# Designing a Minibinder Against a Predicted Amidohydrolase

The target is a predicted amidohydrolase from the Terrabacteria group, and the sequence may be one domain of it. The binder is a 68-residue protein of three helices. Structures and outcomes alike are computed, not measured: each verdict on binding comes from how a structure prediction model rates that variant's interface.

Target sequence: MDDASTTFRVALAQVPISGDARVNGDTIRTAMRRASEAGARLVQLPEGALSGYAKNPITDWAEVDWGVVRSELESIMRLAAELELWVVLGSAHPLSSPRLPHNSVYVISDAGQVVDRYDKRRLSHTEVTEFYTAGSEPVVFDIDGYRFGLVVCVEINFPELFIEYAGLGVDCLLFSSYPVDSVFAVKARAYAAIHCYWVSMTNPSETSTFCPSSVFGPNGDILATVDGAEGVVTVELDRDAPEFDIALTKARPWRASVPSDPAYDTRSLDDPRSRDRTCL

Starting binder sequence: SRPFTGEDMKELLAMRPELKALMEEKGLSAEETMERVEKEKKRNPAQLKRIVAFLIKRLNSLDDWDLQ

Backbone model:
């Protein structure tokens, strides 16, 4: 087996998000250049990074110029090709009138093409009733032998999505968010430990006081955290790192097999000491 | 770009208990947030003031359904 590339460098861009897509486009392109200079293969942006997030700073979609959003997205795609950098980009995605936009994450390749789009599937009550249309599908994609999945913000409260991505064989869940407190990090870290995959949580500058952006390892370690309100931090994903060996080569495969493993075949258990739940 | 003044620090200090009370009223965990407020106050108080003001405005615009 060729082991020439056993690592993958992810950048987290904790950046401000305004209601002006021109400003946001400049912010994103600056973060992309910083990620490229740091040798990242992929840069992750927060929820709503290009379009703005509802309901702050966006209070009404009529205020958003979707032509500008598309133009800035096209510019970001061109820069991704120039830098040979994958970009995971949070943005609202407009639908045909009168439907509200999706709350989306664009997957932009190192060739500058949108190769997939994740549309947030579990929305808050306000989101689904007032601001966004829900999506329905998971998204996975492969880069350099690493498999990524996508999950967004309030979806951290829906463990079935994380179980699903474990079953889809993800190595790293890219969690773009706009958090309301630090418990988002507790939940993200727990899923990393439970499912034995990396979780990369990227949050904006404006919510960094609630919850800074962080990467959590398959063993539950905090591998990096953005210090301060704004920054770009990188983390190496290393499948062969000794500290992840038990999680990746023992725990994860065993936990995947437990429901059907022959060691768990209790159908023939016929023992009065087992049936009598009150016996000593 | 204007200089951060003593009046700006006074305003920031007044916003700390307001932020904490709003988070608690909304049922949100405040402990680690307030620790970060104290840390960032020493590092970059001007930026912290803008962020805390934004967060207070955001929390005041949310209702119980926004947090579901």
């Amino acid at each position: 087996m060729d082991d020439a590339s056993t690592t993958f460098r992810v950048a987290l861009a904790q950046v401000p998000i305004s209601g002006d897509a021109r400003v946001n486009g400049d912010t994103i392109r600056t973060a992309m250049r910083r990620a490229s200079e740091a040798g990242a293969r992929l840069v992750q942006l927060p929820e709503g990074a290009l379009s703005g997030y509802a309901k702050n700073p966006i209070t009404d979609w009529a205020e958003v110029d979707w032509g500008v959003v598309r133009s800035e997205l096209e510019s970001i795609m061109r820069l991704a090709a120039e830098l040979e950098l994958w970009v995971v980009l949070g943005s609202a995605h407009p639908l045909s009138s009168p439907r509200l936009p999706h709350n989306s994450v664009y997957v932009i390749s190192d060739a500058g093409q949108v190769v997939d789009r994740y549309d947030k599937r579990r929305l808050s009550h306000t989101e689904v009733t007032e601001f966004y249309t829900a999506g329905s599908e998971p998204v996975v994609f492969d880069i350099d032998g690493y498999r990524f999945g996508l999950v967004v913000c309030v979806e951290i409260n829906f463990p079935e999505l994380f179980i699903e991505y474990a079953g889809l064989g993800v190595d790293c869940l890219l969690f773009s968010s706009y958090p309301v407190d630090s418990v988002f990090a507790v939940k993200a870290r727990a899923y990393a430990a439970i499912h034995c995959y990396w979780v990369s949580m990227t949050n904006p500058s404006e919510t960094s006081t609630f919850c800074p952006s962080s990467v959590f390892g398959p063993n539950g370690d905090i591998l990096a955290t953005v210090d301060g309100a704004e920054g770009v931090v990188t983390v190496e994903l290393d499948r062969d790192a000794p500290e992840f060996d038990i999680a990746l080569t023992k725990a994860r495969p065993w936990r995947a097999s437990v429901p059907s493993d022959p060691a768990y075949d209790t159908r023939s258990l016929d023992d009065p000491r087992s049936r009598d739940r009150t016996c000593l | 770009s204007r200089p951060f003044t003593g009046e700006d620090m006074k305003e920031l200090l007044a916003m700390r208990p307001e932020l904490k009370a709003l988070m608690e009223e909304k049922g949100l965990s405040a402990e680690e947030t307030m620790e970060r407020v104290e840390k960032e106050k020493k590092r970059n108080p001007a930026q912290l003031k803008r962020i805390v003001a934004f967060l207070i405005k955001r929390l005041n615009s949310l209702d119980d359904w926004d947090l579901q």

## The site

The binder sits over several loops and short helical stretches of the target. Phe210 of the target is the greasy centre, touched by the binder's Met23 on helix 1, Thr33 on helix 2, and Leu55 and Leu59 on helix 3. To one side lie the target's Tyr178, Val180 and Asp181, and to another its acidic Asp227. At the edge, the target's Lys55 and Thr126 meet the binder's C-terminal tail.

Each variant below changes the best design so far, which we call the baseline. Try to answer each question before reading on.

## Helix 3, facing Phe210 and Tyr178

Leu55 of the binder packs on the target's Phe210. The first swap, L55M, exchanges one greasy side chain for a more flexible one. Does the L55M variant lose affinity for the target? No, predicted affinity is about the same, and the baseline stays as it is. Met55 still packs on Phe210 and adds Thr209. Perhaps little changes because both side chains are nonpolar and similar in size.

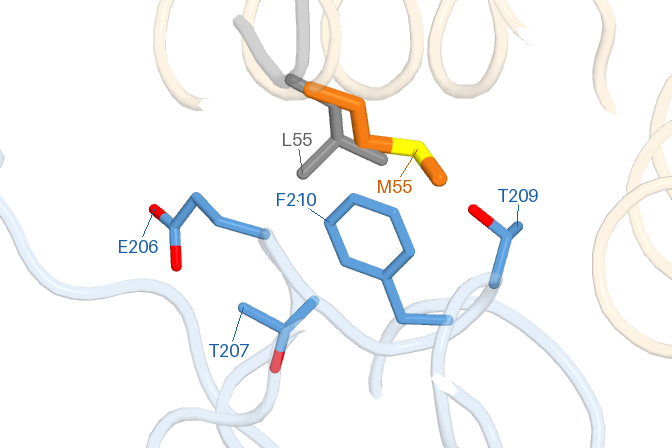
Close-up of L55M, with the old side chain gray, the new one orange and the target's Glu206, Thr207, Thr209 and Phe210 blue. Here and below, any dashes link polar atoms that lie close in one sampled model; the description keeps to bonds found in a majority of the models.

One turn along, the binder's Arg58 packs on the target's Asn56 and Tyr178. Does R58I weaken binding? Yes, by a large margin in the prediction, so the baseline is kept. The model no longer settles on a reliable placement, which leaves no new contacts to read. One inference is that isoleucine, with neither charge nor an aromatic ring, is a poor partner for this mixed surface.

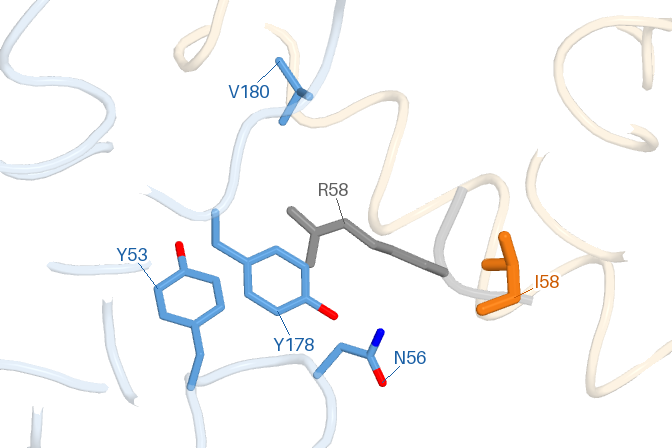
Close-up of R58I, near the target's Tyr53, Asn56, Tyr178 and Val180.

## Helix 2, from Thr209 to Asp227

Val37 of the binder packs on the target's Thr209. Does the V37W variant weaken or strengthen the association of the binder with the target? It weakens it greatly, the model predicts, and the baseline stands. The complex has no dependable pose, so the cause is not visible. Tryptophan is far larger than valine, and may simply be too big for this spot.

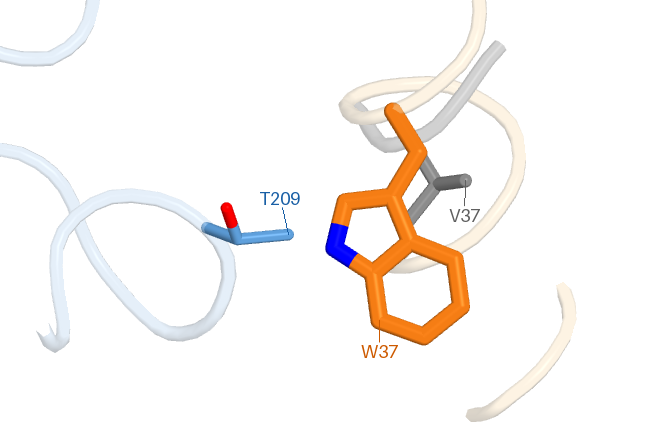
Close-up of V37W, laid onto the earlier design's pose, with the target's Thr209.

Now three swaps at once: E32N, R43Y and Q68I. In the baseline, the binder's Glu32 hydrogen-bonds to and packs on the target's Ser182, Arg43 forms a salt bridge with Asp227, and Gln68 only grazes Ser124, His125 and Val154. Does this variant outperform the baseline at binding? No, it is predicted to underperform badly and is set aside. The binding pose is too uncertain to interpret. Losing Arg43's positive charge opposite Asp227 is a plausible contributor, but the three swaps cannot be separated here.

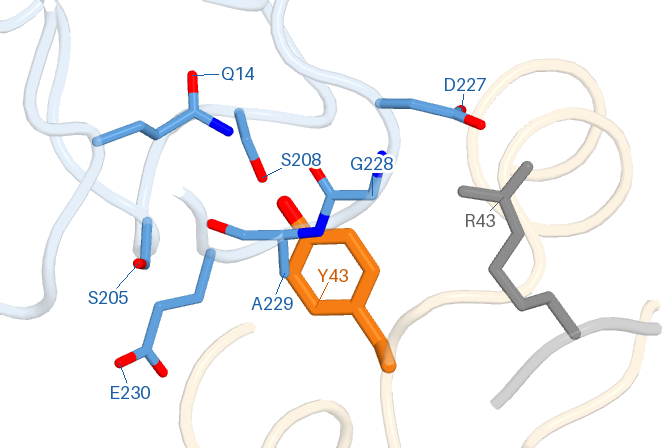
Close-up of R43Y, laid onto the earlier design's pose, with the target's Asp227, Gly228, Ala229 and Glu230 among the residues drawn.

Take Arg43 by itself, then. With its salt bridge to the target's Asp227 in mind, what's R43G likely to do to binding? Likely diminish it, and by a lot, so the baseline remains. Again the model finds no trustworthy arrangement. Glycine has no side chain to pair with Asp227, which probably matters, though glycine can also loosen a helix.

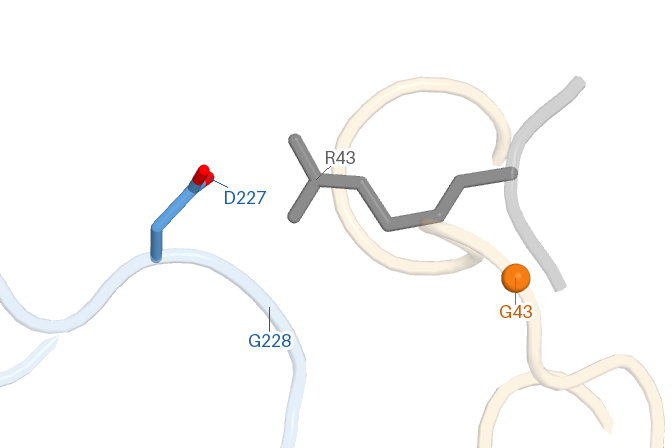
Close-up of R43G, laid onto the earlier design's pose, with the target's Asp227 and Gly228.

The binder's Lys39 also forms a salt bridge with the target's Asp227. So if I introduce K39H, does binding go down? Yes, it drops steeply in the prediction, and Lys39 is retained. No firm pose emerges here either. Histidine is mostly uncharged at neutral pH, so a weaker attraction to Asp227 is a reasonable guess.

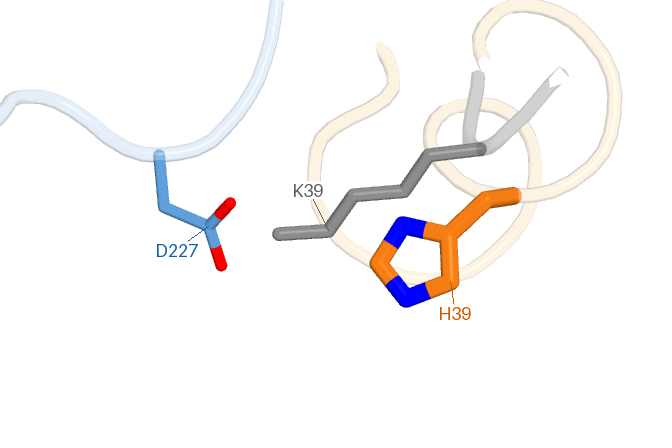
Close-up of K39H, laid onto the earlier design's pose, with the target's Asp227.

The next variant combines R36S, I51V and D66G. In the baseline, the binder's Arg36 hydrogen-bonds to the backbone of the target's Thr209 and Phe210 and packs on Thr209 and Pro212. Ile51 makes only glancing contacts, while Asp66 forms a salt bridge with the target's Lys55 and a hydrogen bond to Thr126. Does this variant lose affinity for the target? Yes, a large loss is predicted, and the baseline is unchanged. The model cannot place the binder with confidence. Two charged side chains vanish together, a likely problem, but no single swap can be blamed.

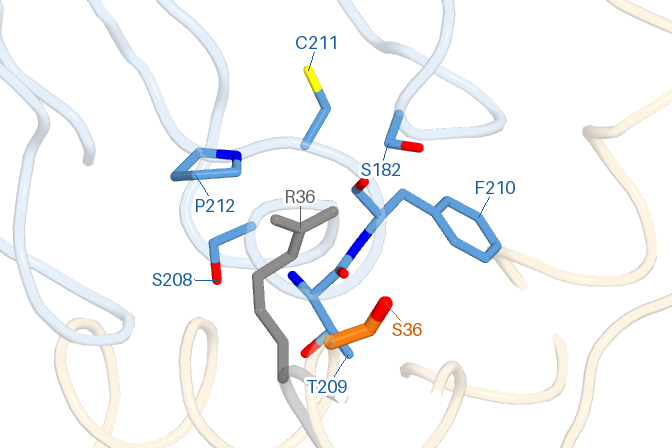
Close-up of R36S, laid onto the earlier design's pose, with the target's Ser182, Thr209, Phe210 and Pro212 among the residues drawn.

## Helix 3 again, and the loop before helix 2

Phe54 of the binder packs on the target's Asn56, Tyr178 and Glu206. Does F54W weaken binding? Yes, the prediction is far worse, and Phe54 stays. No convincing pose remains to explain it. Tryptophan keeps the aromatic character but adds bulk, so size is the likelier suspect.

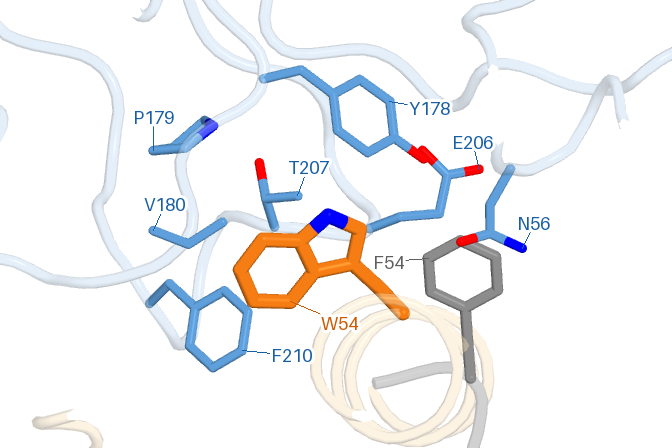
Close-up of F54W, laid onto the earlier design's pose, with the target's Asn56, Tyr178, Glu206 and Phe210 among the residues drawn.

Return to the binder's Leu55, which packs on the target's Phe210, and try a polar side chain: L55Q. Does this variant weaken or strengthen the association of the binder with the target? It strengthens it, with a large predicted gain, and becomes the new baseline. Gln55 still packs on Phe210, and now hydrogen-bonds to Thr209 and to the backbone of Glu206. Arg58 also gains hydrogen bonds to the backbone of the target's Tyr178 and Pro179. The amide's ability to hydrogen-bond, which leucine and methionine lack, probably helps.

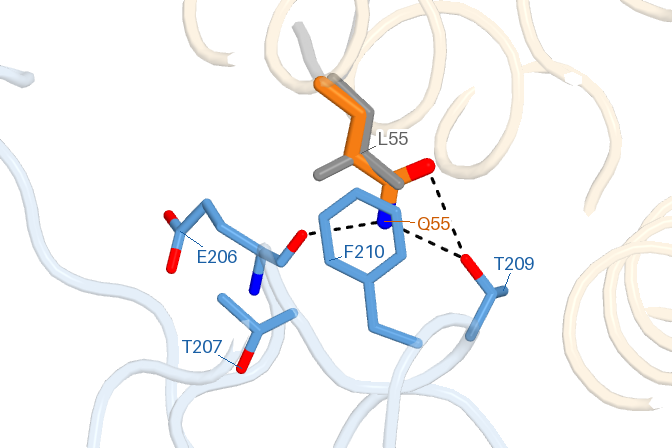
Close-up of L55Q, with the target's Glu206, Thr207, Thr209 and Phe210.

Three swaps follow on this baseline: S29L, R58Y and W65L. The binder's Ser29 packs on the target's Asp181 and hydrogen-bonds to it through its own backbone. Arg58 touches Asn56, Tyr178 and Pro179, and Trp65 packs on His125. Does the variant outperform the baseline? No, it is predicted to fall far short and is not adopted. Tyr58 reaches Tyr178, Pro179 and Val180, and Leu65 still packs on His125, but Leu29 has no steady contact and Glu32 loses Ser182. The weakened grip around Asp181 and Ser182 may be the cost, though this variant alone cannot assign it.

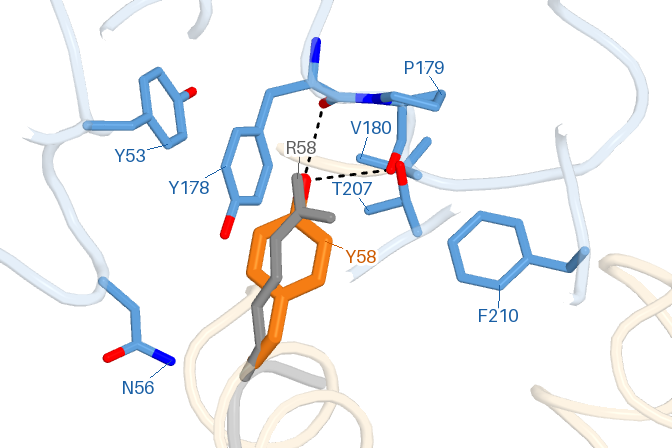
Close-up of R58Y in the triple variant, with the target's Asn56, Tyr178, Pro179 and Val180 among the residues drawn.

Now make only one of those swaps. Arg58 still packs on the target's Asn56 and Tyr178 and bonds to the backbone of Tyr178 and Pro179. What's R58Y likely to do to binding on its own? Likely enhance it: the prediction is better, and Tyr58 joins the baseline. The side chain now packs on Tyr178 and Val180, while Arg58's hydrogen bonds are gone. An aromatic ring seems to suit this patch. The large loss in the triple variant therefore points to S29L, W65L or the combination.

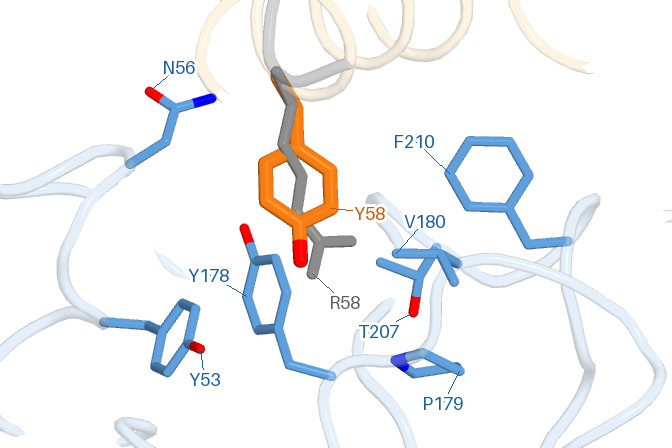
Close-up of R58Y alone, with the target's Asn56, Tyr178, Pro179 and Val180 among the residues drawn.

Phe54 still packs on the target's Asn56, Tyr178 and Glu206. So if I introduce F54Y, does binding go down? No, it holds about steady in the prediction, and the baseline keeps Phe54. Tyr54 packs on Asn56 and Glu206, and hydrogen-bonds to Tyr178 and to the backbone of Asn56. The added polar contacts may merely offset the lost packing on Tyr178.

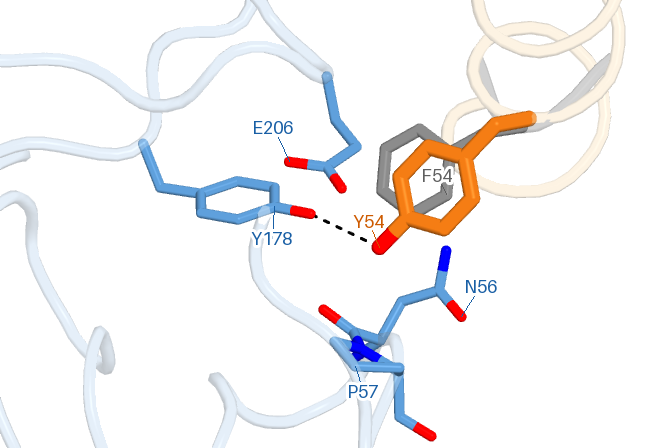
Close-up of F54Y, with the target's Asn56, Pro57, Tyr178 and Glu206.

Next come R16I, S29Q and E32D together. The binder's Arg16 has no steady target contact, Ser29 holds Asp181 as before, and Glu32 hydrogen-bonds to and packs on Ser182. Does this variant lose affinity for the target? No, it is predicted to gain affinity, and all three swaps enter the baseline. Gln29 and Asp32 keep the same kinds of contact, and Ile16 still touches nothing steadily. Elsewhere, Leu59 adds packing on the target's Val180, and Asp66 adds contacts with Ser124. The contacts don't show which swap is responsible.

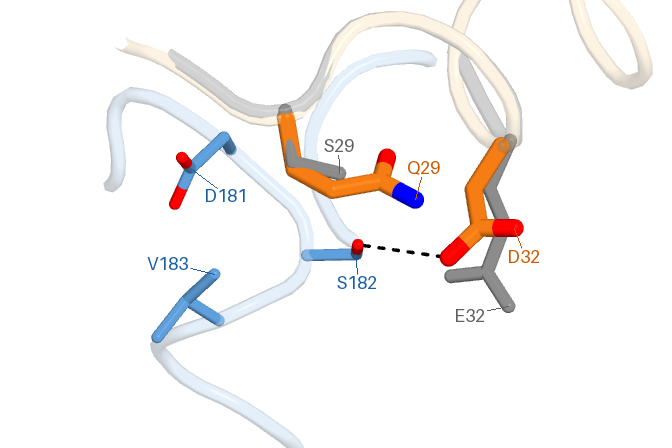
Close-up of S29Q and E32D, with the target's Asp181, Ser182 and Val183.

The last variant carries L28S, Q47F and F54H. In the baseline, the binder's Leu28 packs on the target's Val180 and Asp181, Gln47 packs on Ala229 and hydrogen-bonds to Glu230, and Phe54 packs on Asn56, Tyr178 and Glu206. Does this set of swaps weaken binding? Yes, a large loss is predicted, and the baseline holds. Phe47 gains packing on Pro16 and Ser205, and His54 hydrogen-bonds to Tyr178, but Ser28 scarcely meets Asp181, Gln29 loses it, and Asp32 loses its hydrogen bond to Ser182. Serine's small side chain offers less greasy surface than leucine's, a possible factor among three.

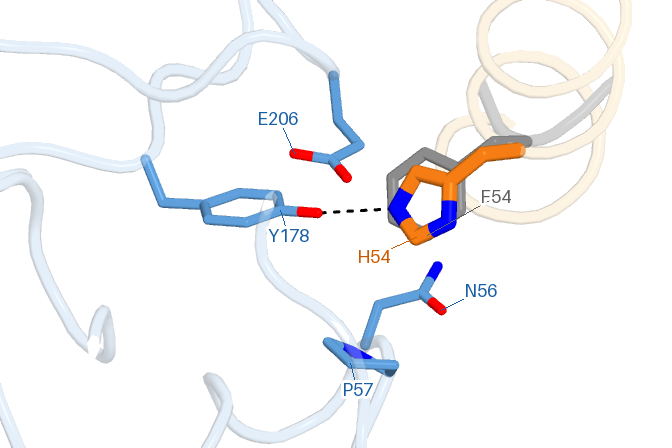
Close-up of F54H, with the target's Asn56, Pro57, Tyr178 and Glu206.

## The finished interface

The best design overall is the last baseline, carrying R16I, S29Q, E32D, L55Q and R58Y. It is predicted to bind far better than the start, with a confidently modelled interface.

Final binder sequence: SRPFTGEDMKELLAMIPELKALMEEKGLQAEDTMERVEKEKKRNPAQLKRIVAFQIKYLNSLDDWDLQ

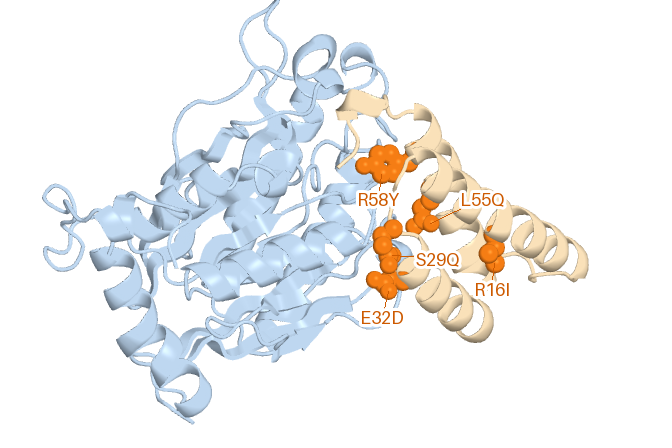
The whole final complex, with the target pale blue, the binder pale orange and the side chains that differ from the start shown as orange spheres.

## What this target wants from a binder

Around the target's Phe210, the predictions favor a mixed surface rather than a purely greasy one. Met23 and Leu59 supply nonpolar packing, while position 55 does best with glutamine, which packs and hydrogen-bonds at once. Position 58 favors tyrosine against Tyr178 and Val180; isoleucine fares badly there. Position 54 accepts phenylalanine or tyrosine, but not the bulkier tryptophan.

On helix 2, the predictions favor positive charge at 39 and 43, facing the target's Asp227, and a modest side chain at 37, where tryptophan fails. Arg36 and the acidic Asp66 make contacts that look worth keeping, though their replacements were tested only together.

At the loop, Leu28 and a polar residue at 29 accompany the good contacts with Val180 and Asp181, and an acid at 32 meets Ser182. The evidence here comes from combined swaps, so it is suggestive rather than settled. Above all, the predictions warn against removing charge opposite Asp227 and against forcing extra bulk into positions 37 and 54.